Target, an ABC transporter-related protein from Chlorobiaceae: MNCITLKDLHFSYPGTINVFSGLDMQIKDGEKAGITGTNGAGKSTLFLLLMGLLKPQCGTISLWNQSMKTEQDFKQARLKTGFLFQDPDDQLFCPSVEEDIAFALLNRGVRKDEALRKVDAICDRFAIGHLRKRVPFHLSWGQKRLVSLAGILITQPELLLLDEPTAGADERVVSTIVEYLGSYGGTVIISSHDRDFLAATCSSHYHLQESRFESVH

Starting binder, a nanobody (VHH): DVQLVESGGGLVQPGGSLRLSCAASGRTISDDSMGWFRQAPGKAREFVVAINAFGATRDAVSLEGRFTISRDNAKNTVYLQINSLRPEDTAVYYCASIVGGGFVYSSSAYYYQYWGQGTLVTVSS

The predicted pose of the binder on its target:
């Protein structure tokens, strides 16, 4: 079963050259896929298209064997997807770390006491309990990364899209991410230039260049 | 289909204020994150401010808080209030949207699916 299938996907930004001209891609359910490619190859654009935040000019996107035809289709898919943005300031917006981590659960109607228990658990897992009352804007880049990851993982997504998850992180943060991913049972796609990190976390490896998504050994 | 139409640009004196509007049609923007960007002559487009679907805002630090974004979902419109205008604020100002962005907002233009045609603000030197 495929988690992701792209067929003949075309996308360009207004007034620019094509980012994708007929991209085909398949990721199996439960696959841990690492993606390399140069800047400008479209790795972040690919993730935005998978989230339905950008619309292709033509081609099809299917998630869990369902064609994504409407915004409602993408809304449902996003409930099962966690996206770690390359810039953590793109997704951290609450007055405190605790509020940012709890946000997705509360927004889905989870009771406050249940949400806080889940925040306790993931903060313990990531050793970030001491940050809970801090303002996210004041954190280090690596701390922001862990807080962002905690916020997307707290809903237990079935698909993780991780955009440069180790950028700006020290070895302790990287080790925490590696350890978590080792026990994660869902589908993962990681865009990274850190080959050691990809080798430690992914079982399949791909190169994205010139609208080609090809296995690397 | 989906259109973002900016208005309210014009010629202003240094130290003045201006309010730009961005009216959306073809979709309801209440779940979208919205942003303002600008492009001065001969320069790259730059981020000004953004607002997510929950009302949280983010601005470019270099603009020193002189730019404020707001939204009126009932009118399907976003606004940009520009205060203490300076000659270097002369630019074409663009409204943009992240479709279904929810809490996500970004200073990166690559996140934005729909863009307006822009409205020119000229601050006399």
């Amino acid at each position: 079963m495929n988690c992701i299938t792209l067929k003949d996907l075309h996308f360009s930004y207004p007034g620019t050259i094509n980012v994708f001209s007929g991209l085909d891609m398949q990721i199996k359910d439960g696959e841990k896929a690492g993606i390399t490619g140069t800047n400008g190859a479209g790795k972040s654009t690919l993730f935005l298209l998978l989230m339905g935040l950008l619309k292709p000019q033509c081609g099809t996107i299917s998630l869990w064997n369902q064609s994504m035809k409407t915004e409602q289709d993408f809304k449902q898919a996003r409930l099962k997807t966690g996206f770690l943005f390359q810039d953590p300031d793109d997704q951290l917006f609450c007055p405190s770390v605790e509020e940012d981590i709890a946000f997705a659960l509360l927004n889905r109607g989870v009771r406050k006491d249940e949400a806080l228990r889940k925040v306790d658990a993931i903060c313990d897992r990531f050793a970030i309990g001491h940050l809970r009352k801090r303002v996210p804007f004041h954190l280090s880049w690596g701390q922001k990364r862990l807080v962002s990851l905690a916020g997307i993982l707290i809903t237990q997504p079935e698909l993780l899209l991780l955009d440069e998850p180790t950028a700006g992180a020290d070895e302790r943060v990287v080790s925490t991410i590696v350890e978590y991913l080792g026990s994660y049972g869902g589908t993962v796609i990681i865009s990274s230039h850190d080959r050691d990190f990809l080798a430690a976390t992914c079982s399949s490896h791909y190169h994205l260049q010139e609208s080609r998504f090809e296995s690397v050994h | 289909d989906v259109q973002l139409v900016e208005s309210g640009g014009g010629l202003v004196q240094p130290g003045g204020s201006l309010r730009l509007s961005c009216a959306a049609s073809g979709r309801t923007i209440s779940d979208d994150s919205m942003g303002w960007f600008r492009q001065a002559p001969g320069k790259a487009r730059e981020f000004v401010v953004a607002i997510n679907a929950f009302g949280a805002t983010r601005d470019a630090v270099s603009l020193e808080g002189r730019f404020t974004i707001s939204r009126d979902n009932a009118k399907n419109t976003v606004y940009l209030q520009i205060n203490s205008l300076r000659p270097e604020d002369t630019a074409v100002y663009y409204c943009a949207s992240i479709v279904g962005g929810g809490f996500v907002y970004s200073s990166s233009a690559y996140y934005y699916q729909y863009w307006g045609q822009g409205t020119l603000v000229t601050v006399s030197s």

The target site combined nonpolar residues (Tyr13, Leu48, Leu53, Leu54, Phe85, Phe93, Phe103) with acidic ones (Glu71, Asp87, Asp89, Asp90) and basic ones (Lys55, Arg78). The binder's CDR3 made most of the contacts, with CDR1 and CDR2 supplying the rest. Residues were numbered sequentially along each chain, not by an antibody scheme.

All structures and binding effects were predicted from computer models rather than measured. Each candidate was built on, and compared with, the best design so far, termed the template.

## Candidate 1: Y114E

Of the template and the Y114E variant, the template was predicted to bind better and was retained. Binder Tyr114, in CDR3, had grazed target Lys55, but glutamate made no stable contact despite its complementary charge. Elsewhere, binder Arg27 lost its salt bridge to target Glu71, and packing on target Asp90 shifted from binder Tyr111 to Tyr105.

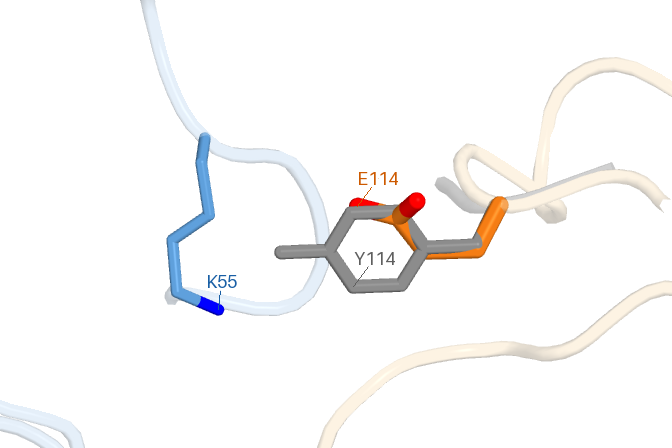
Y114E near target Lys55, with the old side chain in gray, the new one in orange and target residues in blue. Each close-up shows one of several predicted models, with close polar atoms joined by dashes; the description keeps to bonds found in a majority of the models.

## Candidate 2: Y110E

With Y110E adopted, the binder was predicted to bind more tightly, and it became the template. Like the tyrosine before it, CDR3 Glu110 packed against target Tyr13 and hydrogen-bonded to it through the binder backbone. These unchanged contacts did not explain the gain.

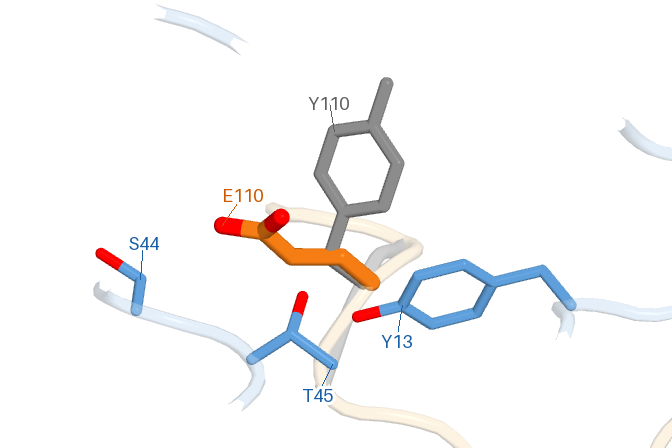
Y110E with target Tyr13, Ser44 and Thr45.

## Candidate 3: D31W/F54N/Y111V

Carrying D31W/F54N/Y111V, the binder was severely impaired in predicted binding and could not be placed reliably on the target. In the starting design, CDR1 Asp31 had formed a salt bridge with target Lys75. In the template, CDR2 Phe54 lay against target Phe103 and Asn107, while CDR3 Tyr111 packed on target Leu48 and Phe85 and hydrogen-bonded to Asp90. No single substitution could be blamed, and none was kept.

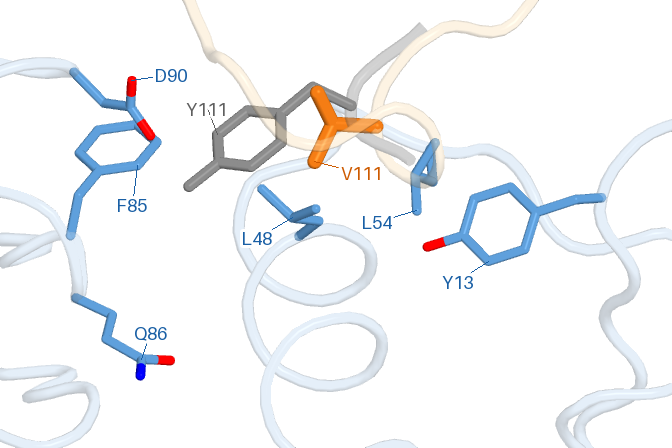
Y111V with target residues including Leu48, Phe85 and Asp90.

## Candidate 4: V104P

The template was predicted to bind far better than the V104P variant. Proline preserved the contact of CDR3 Val104 with target Phe85, but binder Phe54 lost target Asn107, binder Ile98 lost target Leu53, and binder Tyr111 lost its hydrogen bond to target Asp90. Proline's constrained backbone may have distorted the loop.

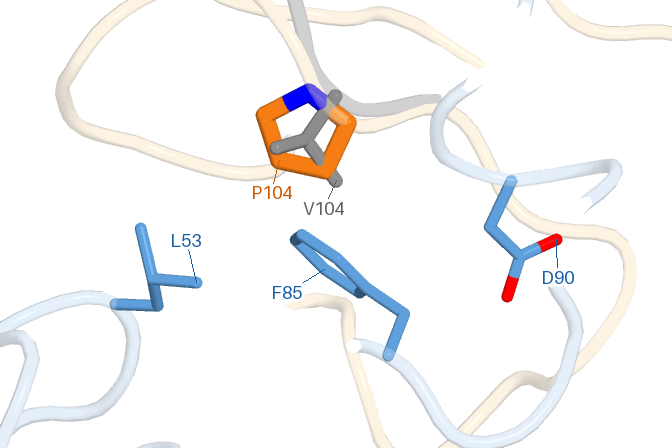
V104P with target Leu53, Phe85 and Asp90.

## Candidate 5: V104F/Y112K/Q113Y

Once V104F/Y112K/Q113Y was introduced in CDR3, predicted binding was much looser, and no dependable complex emerged. Binder Val104 had rested on target Phe85, and binder Tyr112 had brushed target Leu54. Binder Gln113 had packed on target Leu54 and Lys55, hydrogen-bonding to the latter's backbone. This candidate could not separate the three effects and was discarded.

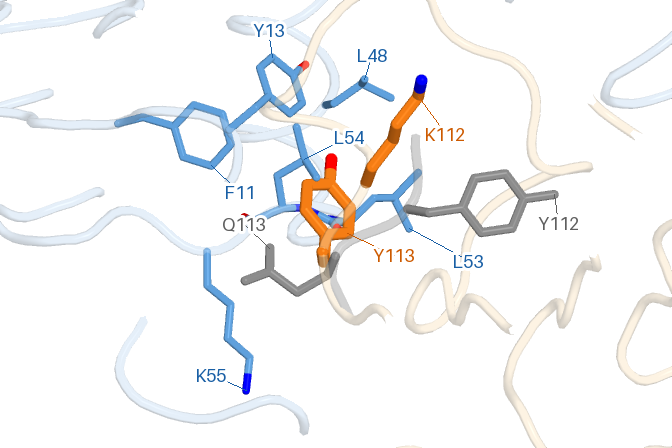
Q113Y and Y112K laid onto the template's pose, with target residues including Leu54 and Lys55.

## Candidate 6: V104F

Carrying V104F alone, the binder was also greatly impaired in modelled binding, so this substitution could have accounted for the preceding result. The ring reached target Leu53 and Asp90 as well as Phe85. However, binder Glu110 lost its contacts with target Tyr13, and binder Tyr111 came away from target Phe85. The extra bulk probably displaced the neighboring part of CDR3.

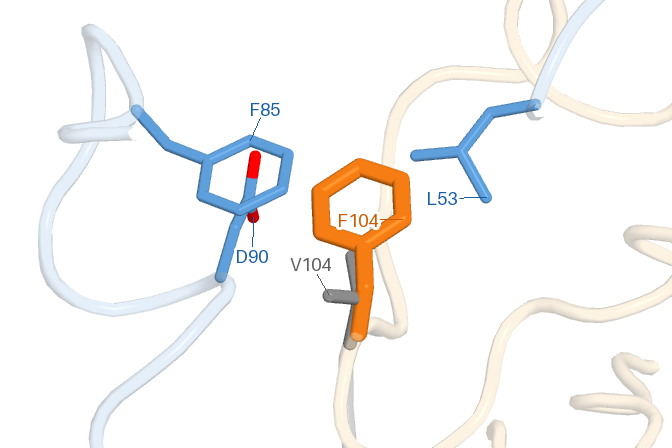
V104F with target Leu53, Phe85 and Asp90.

## Candidate 7: S106V

Between the template and the S106V variant, the template was by far the better predicted binder. CDR3 Ser106 had hydrogen-bonded to target Asp90, whereas the variant had no well-defined binding orientation. Valine has no hydroxyl, and putting its nonpolar branch beside a carboxylate was probably costly.

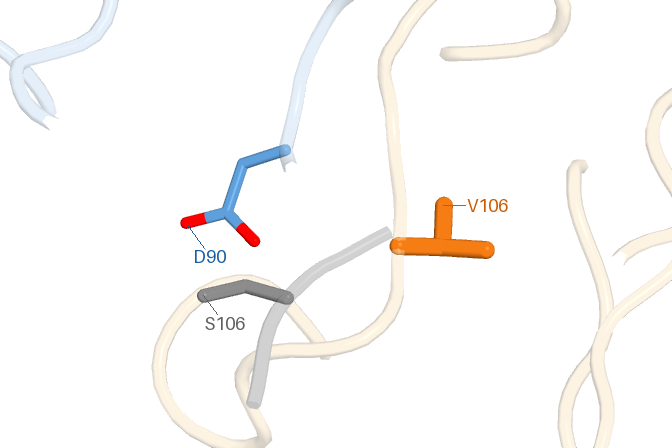
S106V with target Asp90.

## Candidate 8: N52I

With N52I, the binder was predicted to bind much more loosely, and its position on the target became uncertain. CDR2 Asn52 had only skimmed target Phe93, too little contact to explain the loss. Its polar amide may instead have supported the shape of the binder's loops.

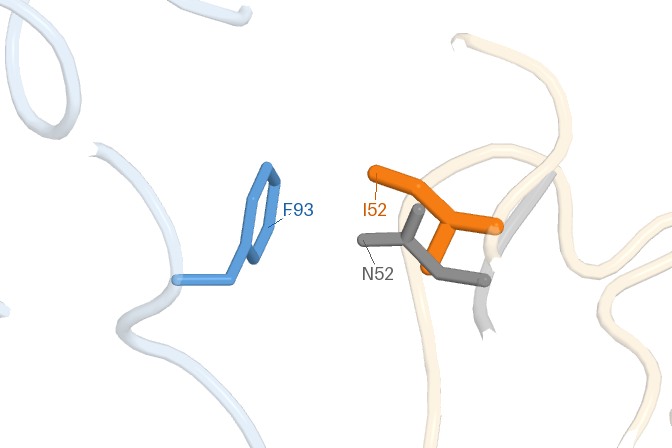
N52I with target Phe93.

## Candidate 9: Y111S

Carrying Y111S, the binder was severely impaired in predicted binding, with no reliable model of the complex. Serine retained a hydroxyl but was probably too short to reach target Asp90 or to cover Leu48 and Phe85 as tyrosine had. This suggested a need for a large side chain, consistent with the earlier candidate containing Y111V.

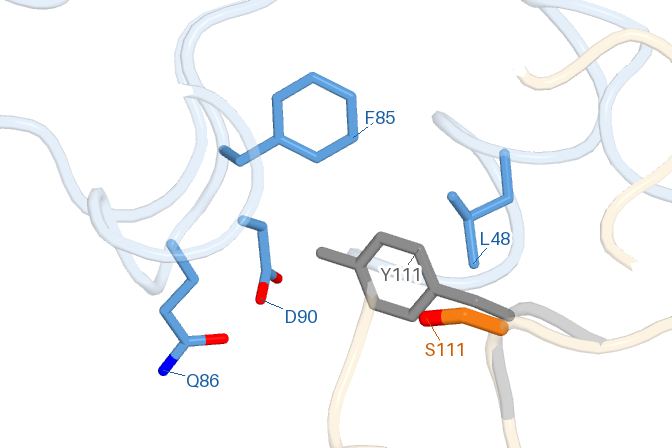
Y111S laid onto the template's pose, with target Leu48, Phe85, Gln86 and Asp90.

## Candidate 10: V99I

Of the template and the V99I variant, the variant was predicted to bind better and became the new template. CDR3 Val99 had packed against target Glu71, whereas the slightly larger isoleucine made only glancing contacts with target Gly52, Leu53 and Glu71. These offered no clear explanation for the gain.

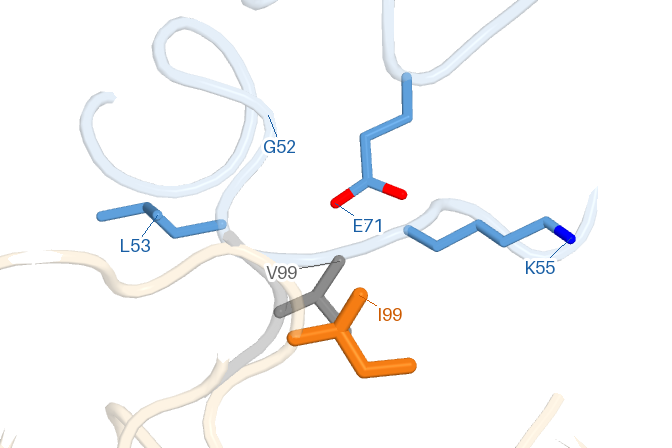
V99I with target Gly52, Leu53, Lys55 and Glu71.

## Candidate 11: G100Q/Y105I/S108N

Once G100Q/Y105I/S108N was adopted in CDR3, predicted binding tightened, and all three substitutions were carried forward. Binder Gly100 had lain at the fringe of target Leu53, Glu71 and Arg78. Glutamine packed on Glu71 and Arg78 and hydrogen-bonded to Arg78 and the target Gly52 backbone, as suits an amide that both donates and accepts.

Binder Ile105 kept the tyrosine's backbone-to-backbone hydrogen bond with target Asp90 and its packing on target Phe93, but no longer packed on Asp90. Position 108 had no lasting target contact before or after. Meanwhile, binder Phe103 moved from target Gln91, Phe93 and Phe103 to target Met51, Leu53 and Arg78. The glutamine contacts and this repacking were plausible contributors, but no substitution was tested alone.

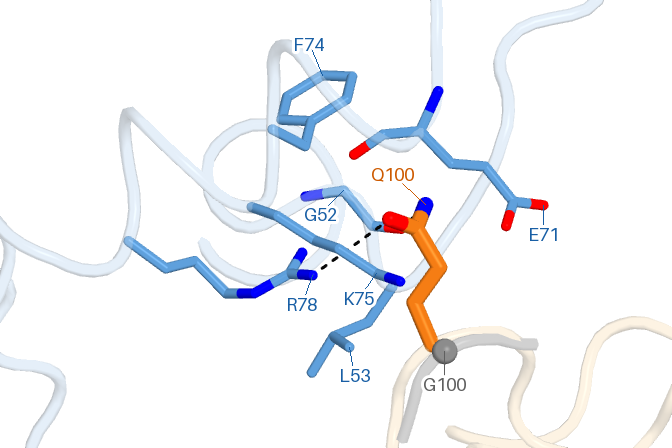
G100Q with target residues including Gly52, Glu71 and Arg78.

## Candidate 12: S107A

Carrying S107A, the binder was essentially unchanged in predicted binding, and the template was kept. Both serine and alanine at this CDR3 position only grazed target Asp90, so the hydroxyl appeared dispensable, unlike that of neighboring Ser106.

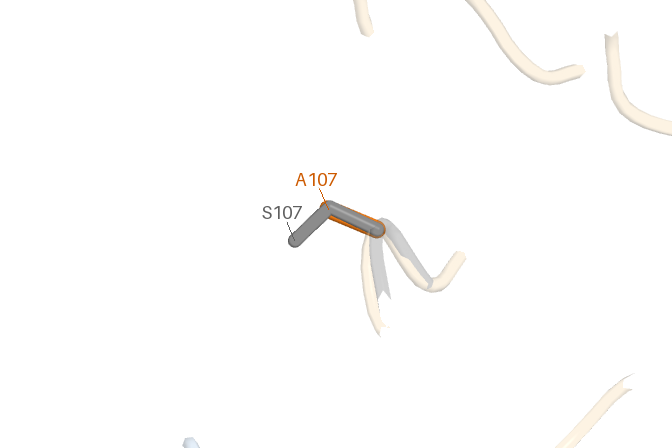
S107A, with no target residue near enough to be drawn.

## Candidate 13: Y114W

Neither the template nor the Y114W variant was the clearly better predicted binder, so the template stood. Tryptophan packed against target Lys55, which tyrosine had only brushed. Together with Y114E, this suggested that an aromatic residue suited the position, although a larger ring added nothing.

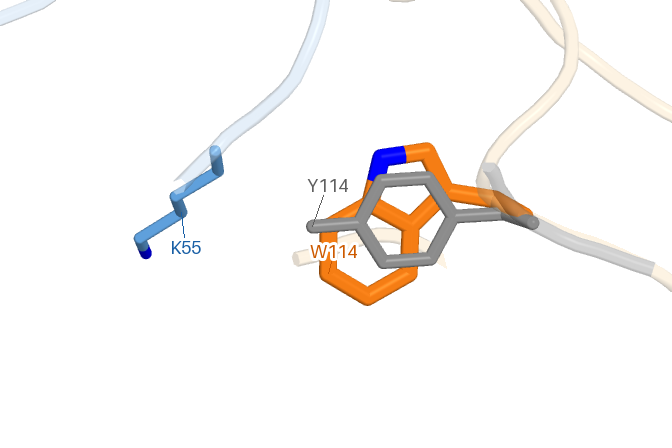
Y114W with target Lys55.

## Candidate 14: Y111F

With Y111F, the binder was predicted to bind about as before, and the substitution was not kept. Phenylalanine lost the hydrogen bond to target Asp90 but still packed on target Leu48, Phe85 and Asp90. Binder Ile99 gained packing on target Leu53 and Lys55, while framework Asp1 lost its salt bridge to that lysine. Set beside Y111S, this implied that the ring mattered more than the hydroxyl.

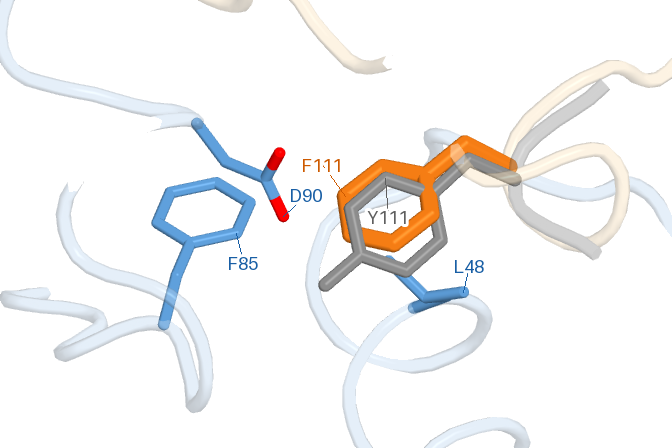
Y111F with target Leu48, Phe85 and Asp90.

## Candidate 15: A56V

Carrying A56V, the binder was about level with the template in modelled binding and did not replace it. Both residues at this CDR2 position packed on target Phe93. Binder Ile99 gained packing on target Leu53, but binder Asp1 lost its salt bridge to target Lys55, and binder Arg58 lost its salt bridge to target Asp87 and its packing on Asp89.

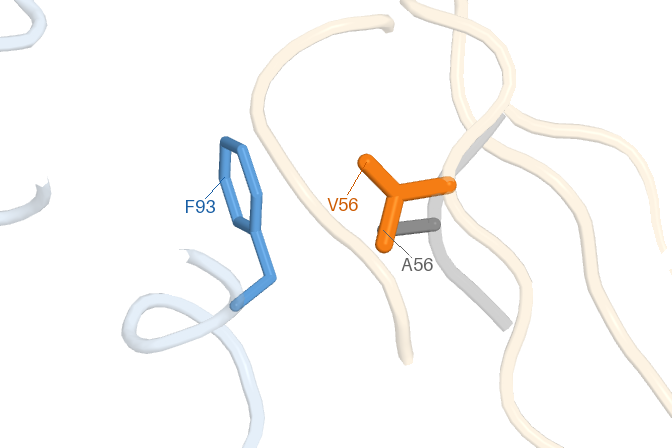
A56V with target Phe93.

## Candidate 16: F54W

Of the template and the F54W variant, neither was predicted to bind appreciably better, and the template remained. Tryptophan kept the contacts of CDR2 Phe54 with target Phe103 and Asn107 but lost that with Phe93. This surface apparently accepted either aromatic side chain.

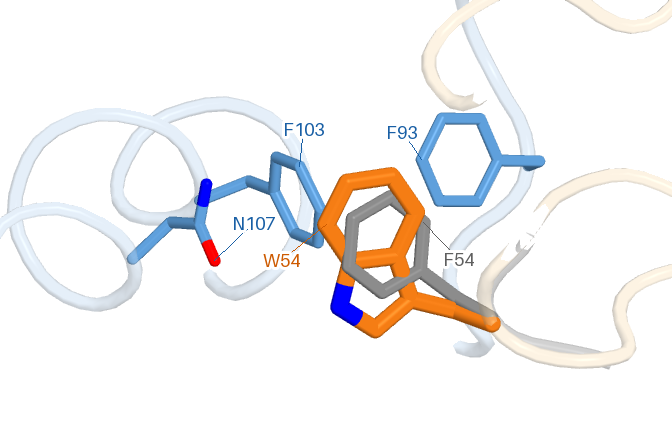
F54W with target Phe93, Phe103 and Asn107.

## Final design and site preferences

The best design was candidate 11, carrying V99I/G100Q/Y105I/S108N/Y110E relative to the start. It was predicted to bind far better than the starting nanobody, with a confidently modelled interface.

Final sequence: DVQLVESGGGLVQPGGSLRLSCAASGRTISDDSMGWFRQAPGKAREFVVAINAFGATRDAVSLEGRFTISRDNAKNTVYLQINSLRPEDTAVYYCASIIQGGFVISSNAEYYQYWGQGTLVTVSS

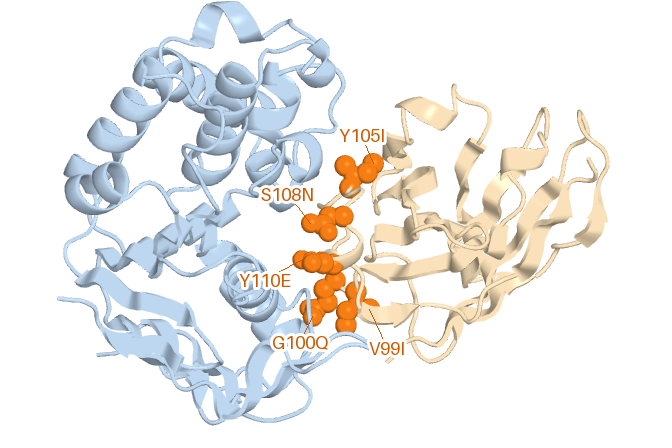
The final complex, with the target in pale blue, the binder in pale orange and side chains differing from the start as orange spheres.

The predictions favored a CDR3 fitted closely around target Phe85 and Asp90. This meant a compact valine at binder position 104, a hydrogen-bonding serine at 106, and an aromatic ring at 111 covering target Leu48 and Phe85. They also favored Ile99, Glu110 and, as a group, Gln100, Ile105 and Asn108, with the glutamine linking target Gly52 and Arg78.

Around this core, the final model placed binder Phe54 on target Phe93 and Phe103, and binder Phe103 on target Met51, Leu53 and Phe85. Binder Arg58 paired with target Asp87 and Asp90, and binder Gln113 with the target Lys55 backbone, although these last three binder residues were never varied alone.

The predictions gave no reward for larger side chains at binder positions 54, 56 or 114. They argued against proline or phenylalanine at 104, valine at 106, isoleucine at 52, glutamate at 114 and a small residue at 111.